Interviewer: Which surface of the target does this binder cover?

Designer: A mostly helical patch where leucines and methionines lie among arginines, with loops along its edge. The target is a Comamonadaceae protein containing the catalytic core domain of the N-acyl amino acid synthase FeeM. Every structure we discuss, and every gain, loss or tie, is a computational estimate rather than a measurement.

Interviewer: The target sequence is: MEFRNNTLRAGFPAPWSMGDTPWQGPDELSATVLSSAADRRLVTHLRQQADVQTEYEVDPGMAALEDVKDDLGVVLAIMRGAEPIGTIRFIPAGHGVTLTERFWSHASAGTVLVGADSWEVGRLIMAPEHRNAELLPRCMTLAFLELLQNAEVQHLHASCHMRMTRLFRRFGFKIHTTCTTGTGKDCALIHGEVNAVAAALKVASPGMVPAQRQMLHA

The starting design, a 67-residue minibinder, is: SLIEEINELAEKLKELIEYDPAEARKIVENFDLEKYEDDEDIDVAIWDIVILENKIKKAEIEKKRRQ

Modelled complex:
């Protein structure tokens, strides 16, 4: 007879879940995994807006790794109905392809540690007409939940312009270290521990009791 | 609204970015985000400005490469 492994067994926590965060938009939002190069053509027009100049300045070899990063990582389209309105990429550490491993470990004098279940976030793009304060947190929550369905995550890292760090603090990220590039740009490596990100996005963690879930929405 | 002002700024600069990106950069640098520090959209506005600055930098690099 078949073995049903449809839920958590004894000793495993409940899966991550969305809290009761209201969405007030007219259309359904979702996240879709783009598994192949053909699937990823759905978001080519969005990805053309990516700022890659600073990344390639600090590590010129990164340009040759884009396809490898797409294949190793989890690439999402954020959908509003049938329309792709955003995209994001999550790349697992441990393969030497993340900017965190290739650049920040040097620039931080070894204070940046990546291990099992460390992921790098990048290529976050929202179409201009969908970049707003109500929609963005919802889209980030959907992306985060979709990653958690596909991976074990303990740590998230991202590289960003210093001015973007205040936005990502709202999503549970903190500045780990900073640098000024050779052309004078101020950049940060930001870090989000998975439970801190979940709390900021109002995602219920495994094992959260009902009273704690109510506090997410207070 | 703040987002409408930034969208108007980006539209006004669309052609200027192509042929005089250094002047476009001066205009963007003069946009005073600090007076909107308490606006509910300030973080998205900062993101829009960073994207605009990145477009300008890309155009500056491309113009230099053609020289």
């Amino acid at each position: 007879m078949e073995f049903r492994n449809n839920t958590l067994r004894a000793g495993f926590p409940a899966p991550w879940s969305m809290g009761d965060t209201p969405w007030q938009g007219p259309d359904e939002l979702s996240a879709t995994v783009l598994s192949s190069a053909a699937d990823r053509r759905l978001v080519t027009h969005l990805r053309q807006q990516a700022d890659v100049q600073t990344e390639y300045e600090v590590d010129p070899g990164m340009a040759a790794l884009e396809d490898v990063k797409d294949d190793l990582g989890v690439v999402l389209a954020i959908m509003r109905g049938a329309e792709p309105i955003g995209t994001i990429r999550f790349i697992p550490a441990g393969h030497g392809v993340t900017l965190t491993e290739r650049f920040w470990s040097h620039a931080s004098a070894g204070t940046v540690l990546v291990g099992a279940d460390s992921w790098e976030v990048g290529r976050l793009i929202m179409a201009p007409e969908h970049r707003n304060a109500e929609l963005l947190p919802r889209c980030m929550t959907l992306a985060f939940l979709e990653l958690l369905q596909n991976a074990e995550v303990q740590h998230l890292h991202a590289s960003c312009h210093m001015r973007m760090t205040r936005l990502f603090r709202r999503f549970g990220f903190k500045i780990h270290t900073t640098c000024t590039t050779g052309t004078g740009k101020d950049c940060a490596l930001i870090h989000g521990e998975v439970n801190a990100v979940a709390a900021a996005l109002k995602v219920a963690s495994p094992g959260m009791v009902p009273a704690q879930r109510q506090m997410l929405h207070a | 609204s703040l987002i409408e002002e930034i969208n108007e700024l980006a539209e006004k600069l669309k052609e200027l970015i192509e042929y005089d990106p250094a002047e476009a950069r001066k205009i963007v640098e003069n946009f005073d985000l600090e007076k909107y520090e308490d606006d509910e959209d300030i973080d998205v506005a900062i993101w829009d400005i960073v994207i605009l600055e990145n477009k300008i930098k890309k155009a500056e690099i491309e113009k230099k490469r053609r020289q």

How do they meet?

Designer: Through the binder's third helix. Its W47 lies against the target's L124, M126, R131, L136, M164 and L167, while its D43, D48 and E53 pair with target arginines. Each round tests a mutation on the parent, meaning the best design so far.

Interviewer: Take D43W. The binder's D43 rests against the target's R166 and L167 and forms salt bridges with R166 and R170. Would this variant bind less well than the parent?

Designer: Yes, it is predicted to bind less well, so the parent stays. No reliable bound arrangement emerges. Tryptophan removes a negative charge from between two arginines and adds considerable bulk, and either could be responsible.

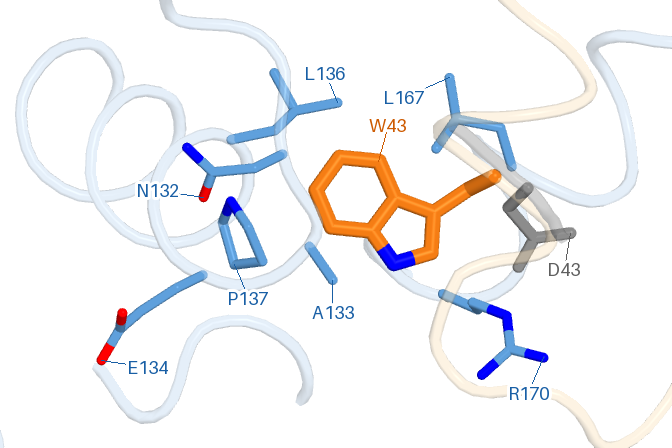
D43W near the target's L167 and R170, with the old side chain in gray, the new one in orange and target residues in blue. Here and below, any dashes link polar atoms that lie close in one sampled model; the text counts only contacts that most of the models share.

Interviewer: The binder's V50, also on the third helix, touches the target's M164. Would swapping the parent for V50F improve our hit?

Designer: No, the prediction is a large setback, and we keep valine. The variant cannot be placed on the target with confidence. Both side chains are hydrophobic, so I suspect the ring is too big for the space.

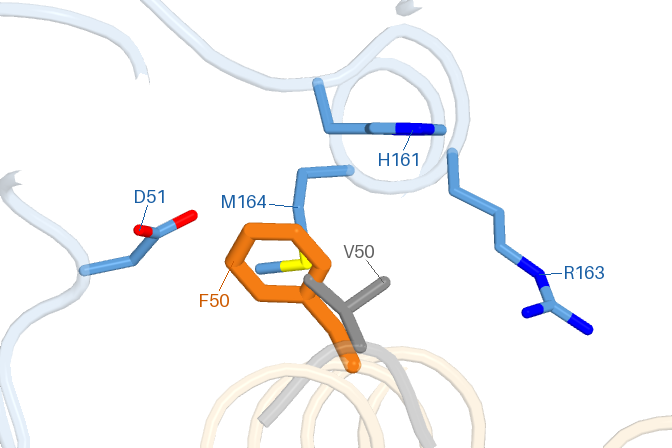
V50F with the target's D51, H161, R163 and M164.

Interviewer: The binder's D48 makes a salt bridge with the target's R131. Does D48E disrupt the association?

Designer: No, the modelled association is about the same, and the parent is unchanged. Glutamate keeps the salt bridge, and the binder's V44 picks up a contact with the target's A133. The pairing apparently tolerates a slightly longer acid.

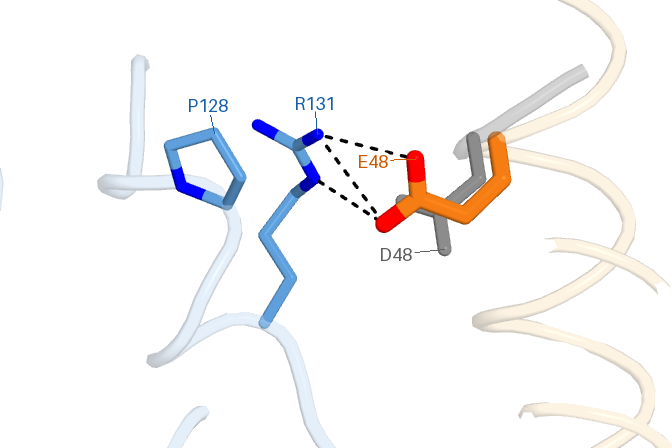
D48E beside the target's P128 and R131.

Interviewer: I3, on the binder's first helix, has no consistent contact with the target. Would one anticipate weaker binding from I3L?

Designer: No, the predictions point to better binding, and I3L becomes the parent. The leucine reaches the target's N132. Moving the side chain's branch point may let it meet that loop, and leucine also tends to suit a helix better than isoleucine does.

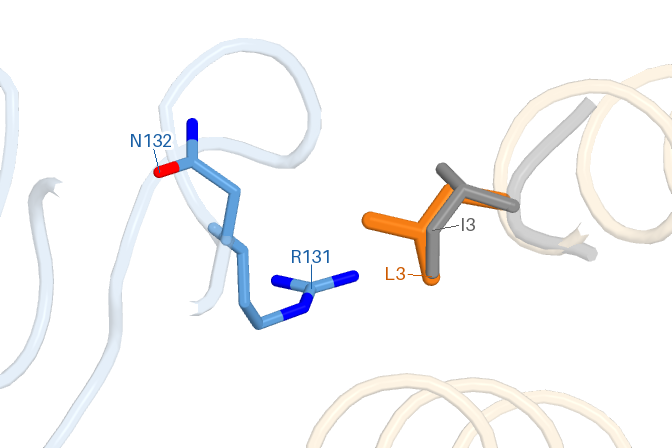
I3L with the target's R131 and N132.

Interviewer: In this parent, the binder's V50 sits against the target's H161 and R163. Could V50W weaken the interaction?

Designer: Yes, it is expected to weaken it greatly, and it is set aside. There is no trustworthy model of the complex. As with phenylalanine, a large ring may keep the helix from settling onto the target.

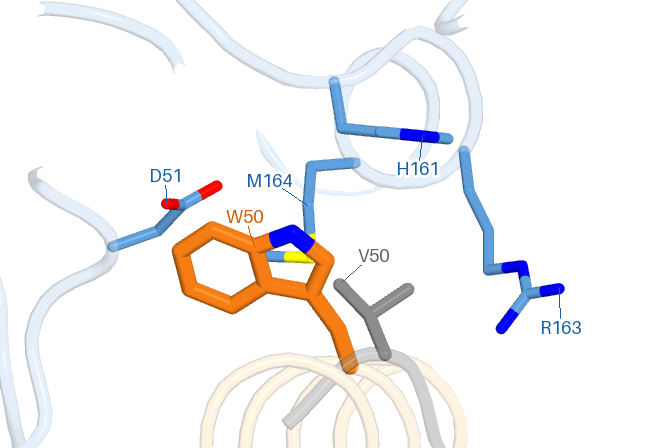
V50W among the target's D51, H161, R163 and M164.

Interviewer: And V50Y, replacing that same valine beside H161 and R163? Would it bind less well than the parent?

Designer: Yes, predicted binding is weaker, so valine stays. Tyrosine touches the target's D51, H161 and M164 and hydrogen-bonds to D51, but the binder's N54 loses its own hydrogen bond to D51. The variant seems to trade one bond for another while having to accommodate a ring. New contacts need not add up to a gain.

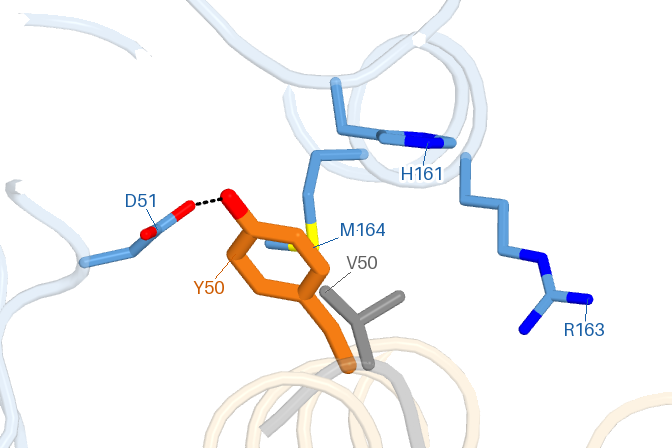
V50Y and the target's D51, H161, R163 and M164.

Interviewer: D48K changes the binder's aspartate that pairs with the target's R131. Would that swap improve our hit?

Designer: No, it is a major predicted setback and is dropped. No dependable binding position is found. Lysine puts a positive charge where an acid faced arginine, probably turning attraction into repulsion.

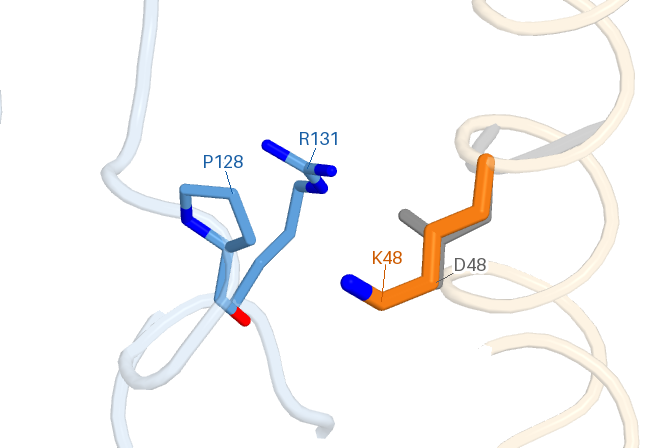
D48K, with the variant laid onto the earlier design's pose, near the target's P128 and R131.

Interviewer: Farther along the third helix, the binder's K58 only grazes the target's Q53. Does K58N disrupt the association?

Designer: No, the computed association is essentially unaffected, and the parent stands. Asparagine touches Q53 and hydrogen-bonds to the target's D51 and K185, while the binder's K57 gains a hydrogen bond to the backbone of the target's T183. Those bonds may earn little because exposed polar groups already have water as a partner.

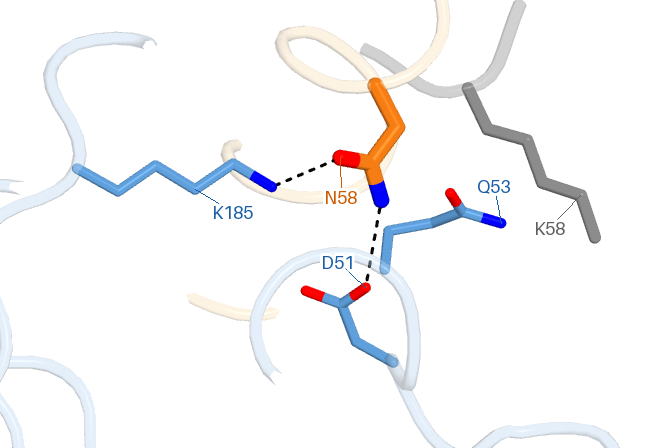
K58N with the target's D51, Q53 and K185.

Interviewer: Now D43W on the parent carrying I3L. The binder's D43 still touches the target's R166 and L167 and pairs with R166 and R170. Would one anticipate weaker binding?

Designer: Yes, much weaker binding is predicted, and we keep aspartate. Again the binder has no convincing placement. Seeing this in both backgrounds suggests that a small acid suits the spot, though it doesn't separate charge from size.

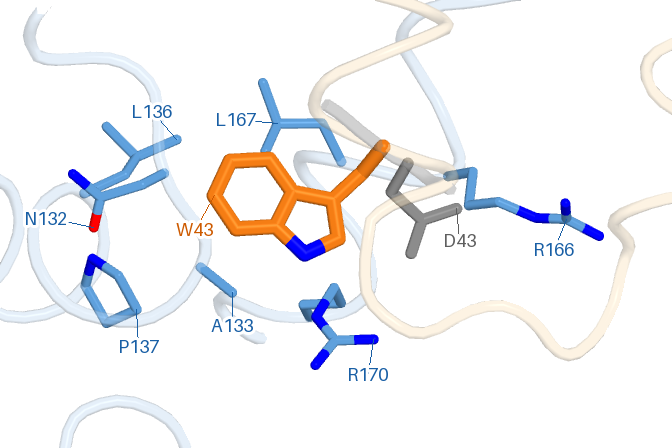
D43W near the target's R166, L167 and R170.

Interviewer: The binder's I61, late in the third helix, just brushes the target's Q53. Could I61K weaken the interaction?

Designer: Unlikely; the modelled interaction stays similar, and the parent is retained. Lysine makes no lasting contact with the target. This position seems to be on the fringe, with little to lose.

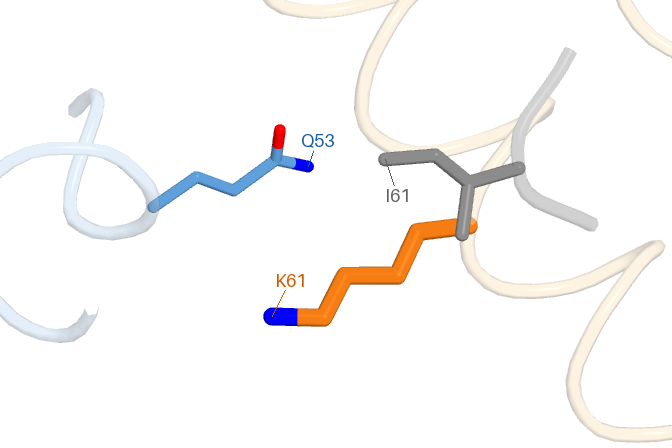
I61K and the target's Q53.

Interviewer: What about V50F on the I3L parent, where the binder's valine meets the target's H161 and R163? Would it bind less well?

Designer: Yes, it is predicted to bind less well, and it isn't kept. This time the ring is placed, against the target's H161 and M164, but the contact with R163 is gone. Every aromatic tried here fares worse than valine, which suggests a preference for something compact.

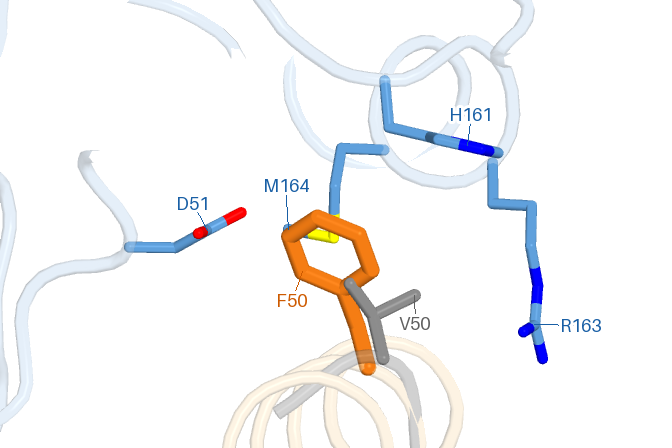
V50F beside the target's H161, R163 and M164.

Interviewer: The binder's V44, on the third helix, nestles against the target's R131 and N132. Would switching to V44E improve our hit?

Designer: No, the computed result is a severe setback, so valine remains. The complex cannot be modelled with any assurance. An acid near arginine sounds attractive, but valine probably supplies a close nonpolar fit against this loop, where a charged group would be costly to strip of water.

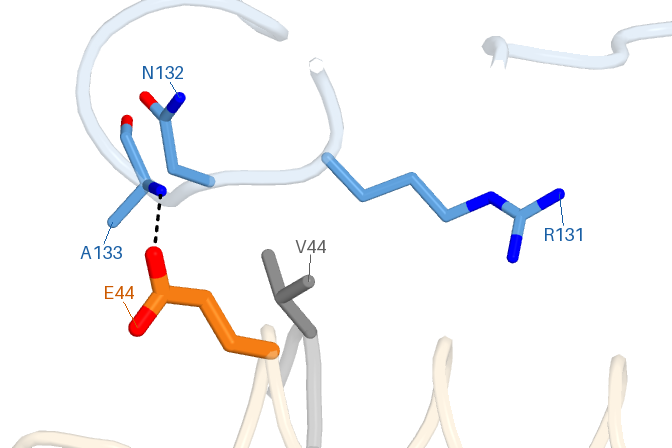
V44E with the target's R131, N132 and A133.

Interviewer: D48F puts a ring in place of the binder's acid that pairs with the target's R131. Does it disrupt the association?

Designer: Yes, the predicted association is badly disrupted, and the parent holds. The model settles on no credible complex. Glutamate is tolerated here while lysine and phenylalanine are not, so the negative charge is likely what matters.

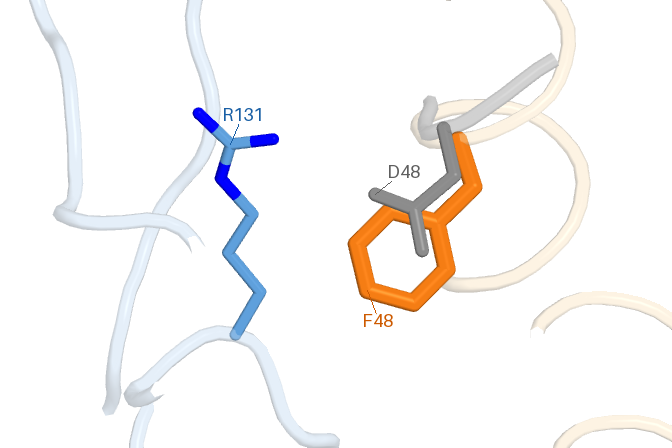
D48F next to the target's R131.

Interviewer: Near the start of the third helix, the binder's D41 hydrogen-bonds to the backbone of the target's A133. Would one anticipate weaker binding from D41F?

Designer: Yes, far weaker binding is expected, and aspartate is kept. The binder's position on the target becomes uncertain. Phenylalanine's side chain cannot make that bond and may crowd the loop. Acids also tend to stabilize the beginning of a helix, so the cost could lie partly within the binder.

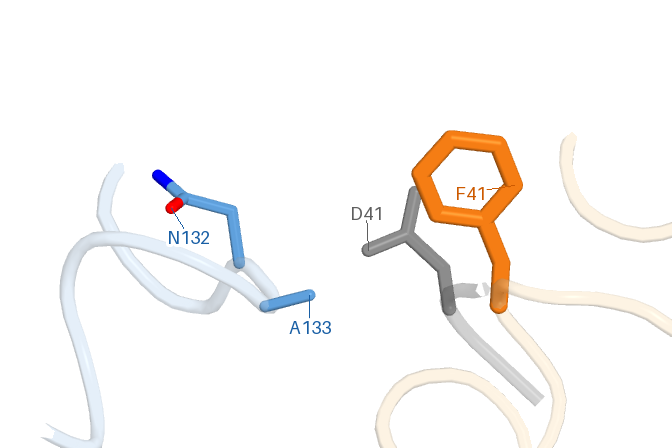
D41F near the target's N132 and A133.

Interviewer: The binder's K57, on the third helix, has no persistent partner on the target. Could K57E weaken the interaction?

Designer: Unlikely; it is predicted to strengthen it, and K57E joins I3L in the parent. The glutamate forms a salt bridge with the target's K185, although it also comes near the target's negatively charged D51. The new attraction presumably outweighs that repulsion.

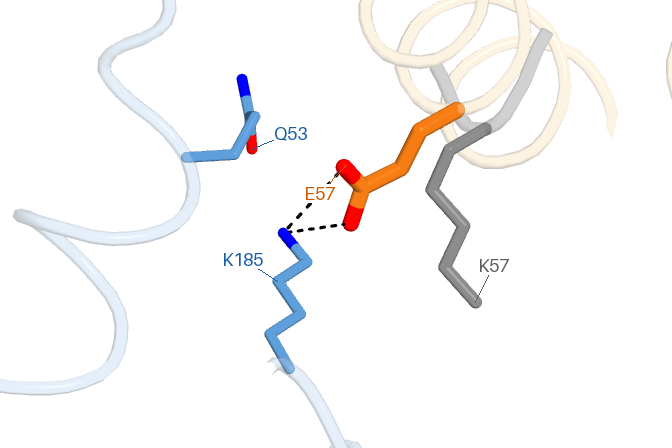
K57E with the target's Q53 and K185.

Interviewer: The binder's N54, on the same helix, touches the target's D51 and hydrogen-bonds to it. Would N54R bind less well than the parent?

Designer: No, about as well in the predictions, so it isn't carried forward. Arginine leaves D51 and pairs with the target's E57, but lies near the target's positive K185. The binder's own E57 exchanges an unfavorable neighbor, the target's D51, for another, the target's E57. The binder's V50 and I51 also gain contacts with the target's V52 and A50, respectively. On this patch of mixed charge, gains and costs may cancel.

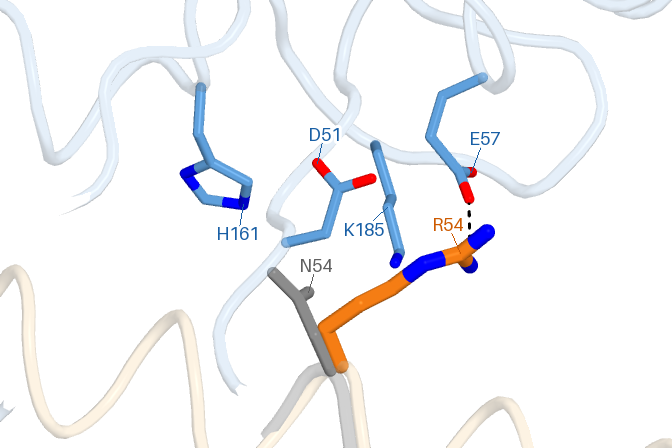
N54R among the target's D51, E57, H161 and K185.

Interviewer: N7, on the binder's first helix, makes no regular contact with the target. Would taking N7L improve our hit?

Designer: Yes, it is a predicted improvement and becomes the parent. Leucine has no stable target contact either. Elsewhere, the binder's V28 and F31 gain backbone hydrogen bonds to the target's R163, and F31 also leans against it. Meanwhile the binder's L3 loses touch with the target's N132, and its D41 loses the bond to A133. Leucine may firm up the binder's fold and shift how it sits, but the contacts don't establish the cause.

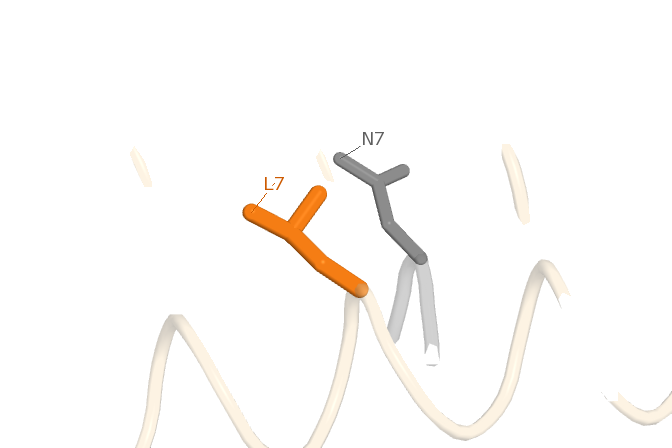
N7L, with the old binder laid onto the new pose and no target residue close enough to be drawn.

Interviewer: Which design comes out best overall?

Designer: I3L+N7L+K57E. It is predicted to bind far better than the starting design, with a confidently modelled interface. Its sequence is: SLLEEILELAEKLKELIEYDPAEARKIVENFDLEKYEDDEDIDVAIWDIVILENKIEKAEIEKKRRQ

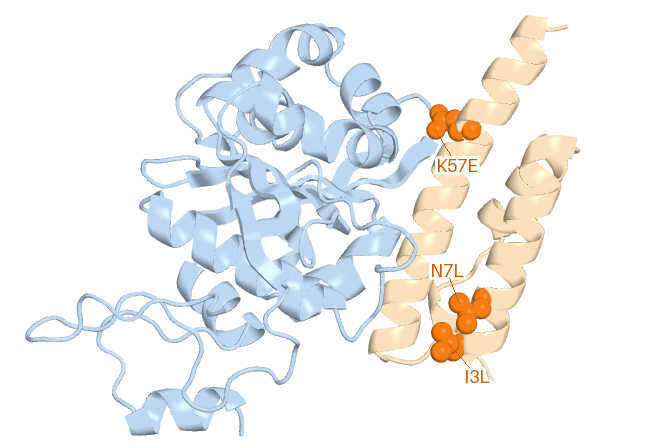
The whole final complex, with the target in pale blue, the binder in pale orange and side chains that differ from the start as orange spheres.

Interviewer: So what does this target want from a binder?

Designer: The predictions favor a helix with a hydrophobic center and acids around it. The binder's W47 covers the target's leucines and methionines, though no round tests its replacement. Compact nonpolar side chains suit binder positions 44 and 50. Acids belong at 43, facing the target's R166 and R170, at 48, facing R131, and at 57, facing K185. The binder's E53, also untested, pairs with the target's R163.

In the final model, the binder's second helix and following loop add backbone hydrogen bonds to the target's R163 and R166, and its D38 pairs with R170. Leucines at binder positions 3 and 7 are favored, perhaps through the fold, while the changes tried at 54, 58 and 61 make little difference.

The predictions argue against aromatic rings at binder position 50, glutamate at 44, lysine or phenylalanine at 48, and large rings in place of the aspartates at 41 and 43.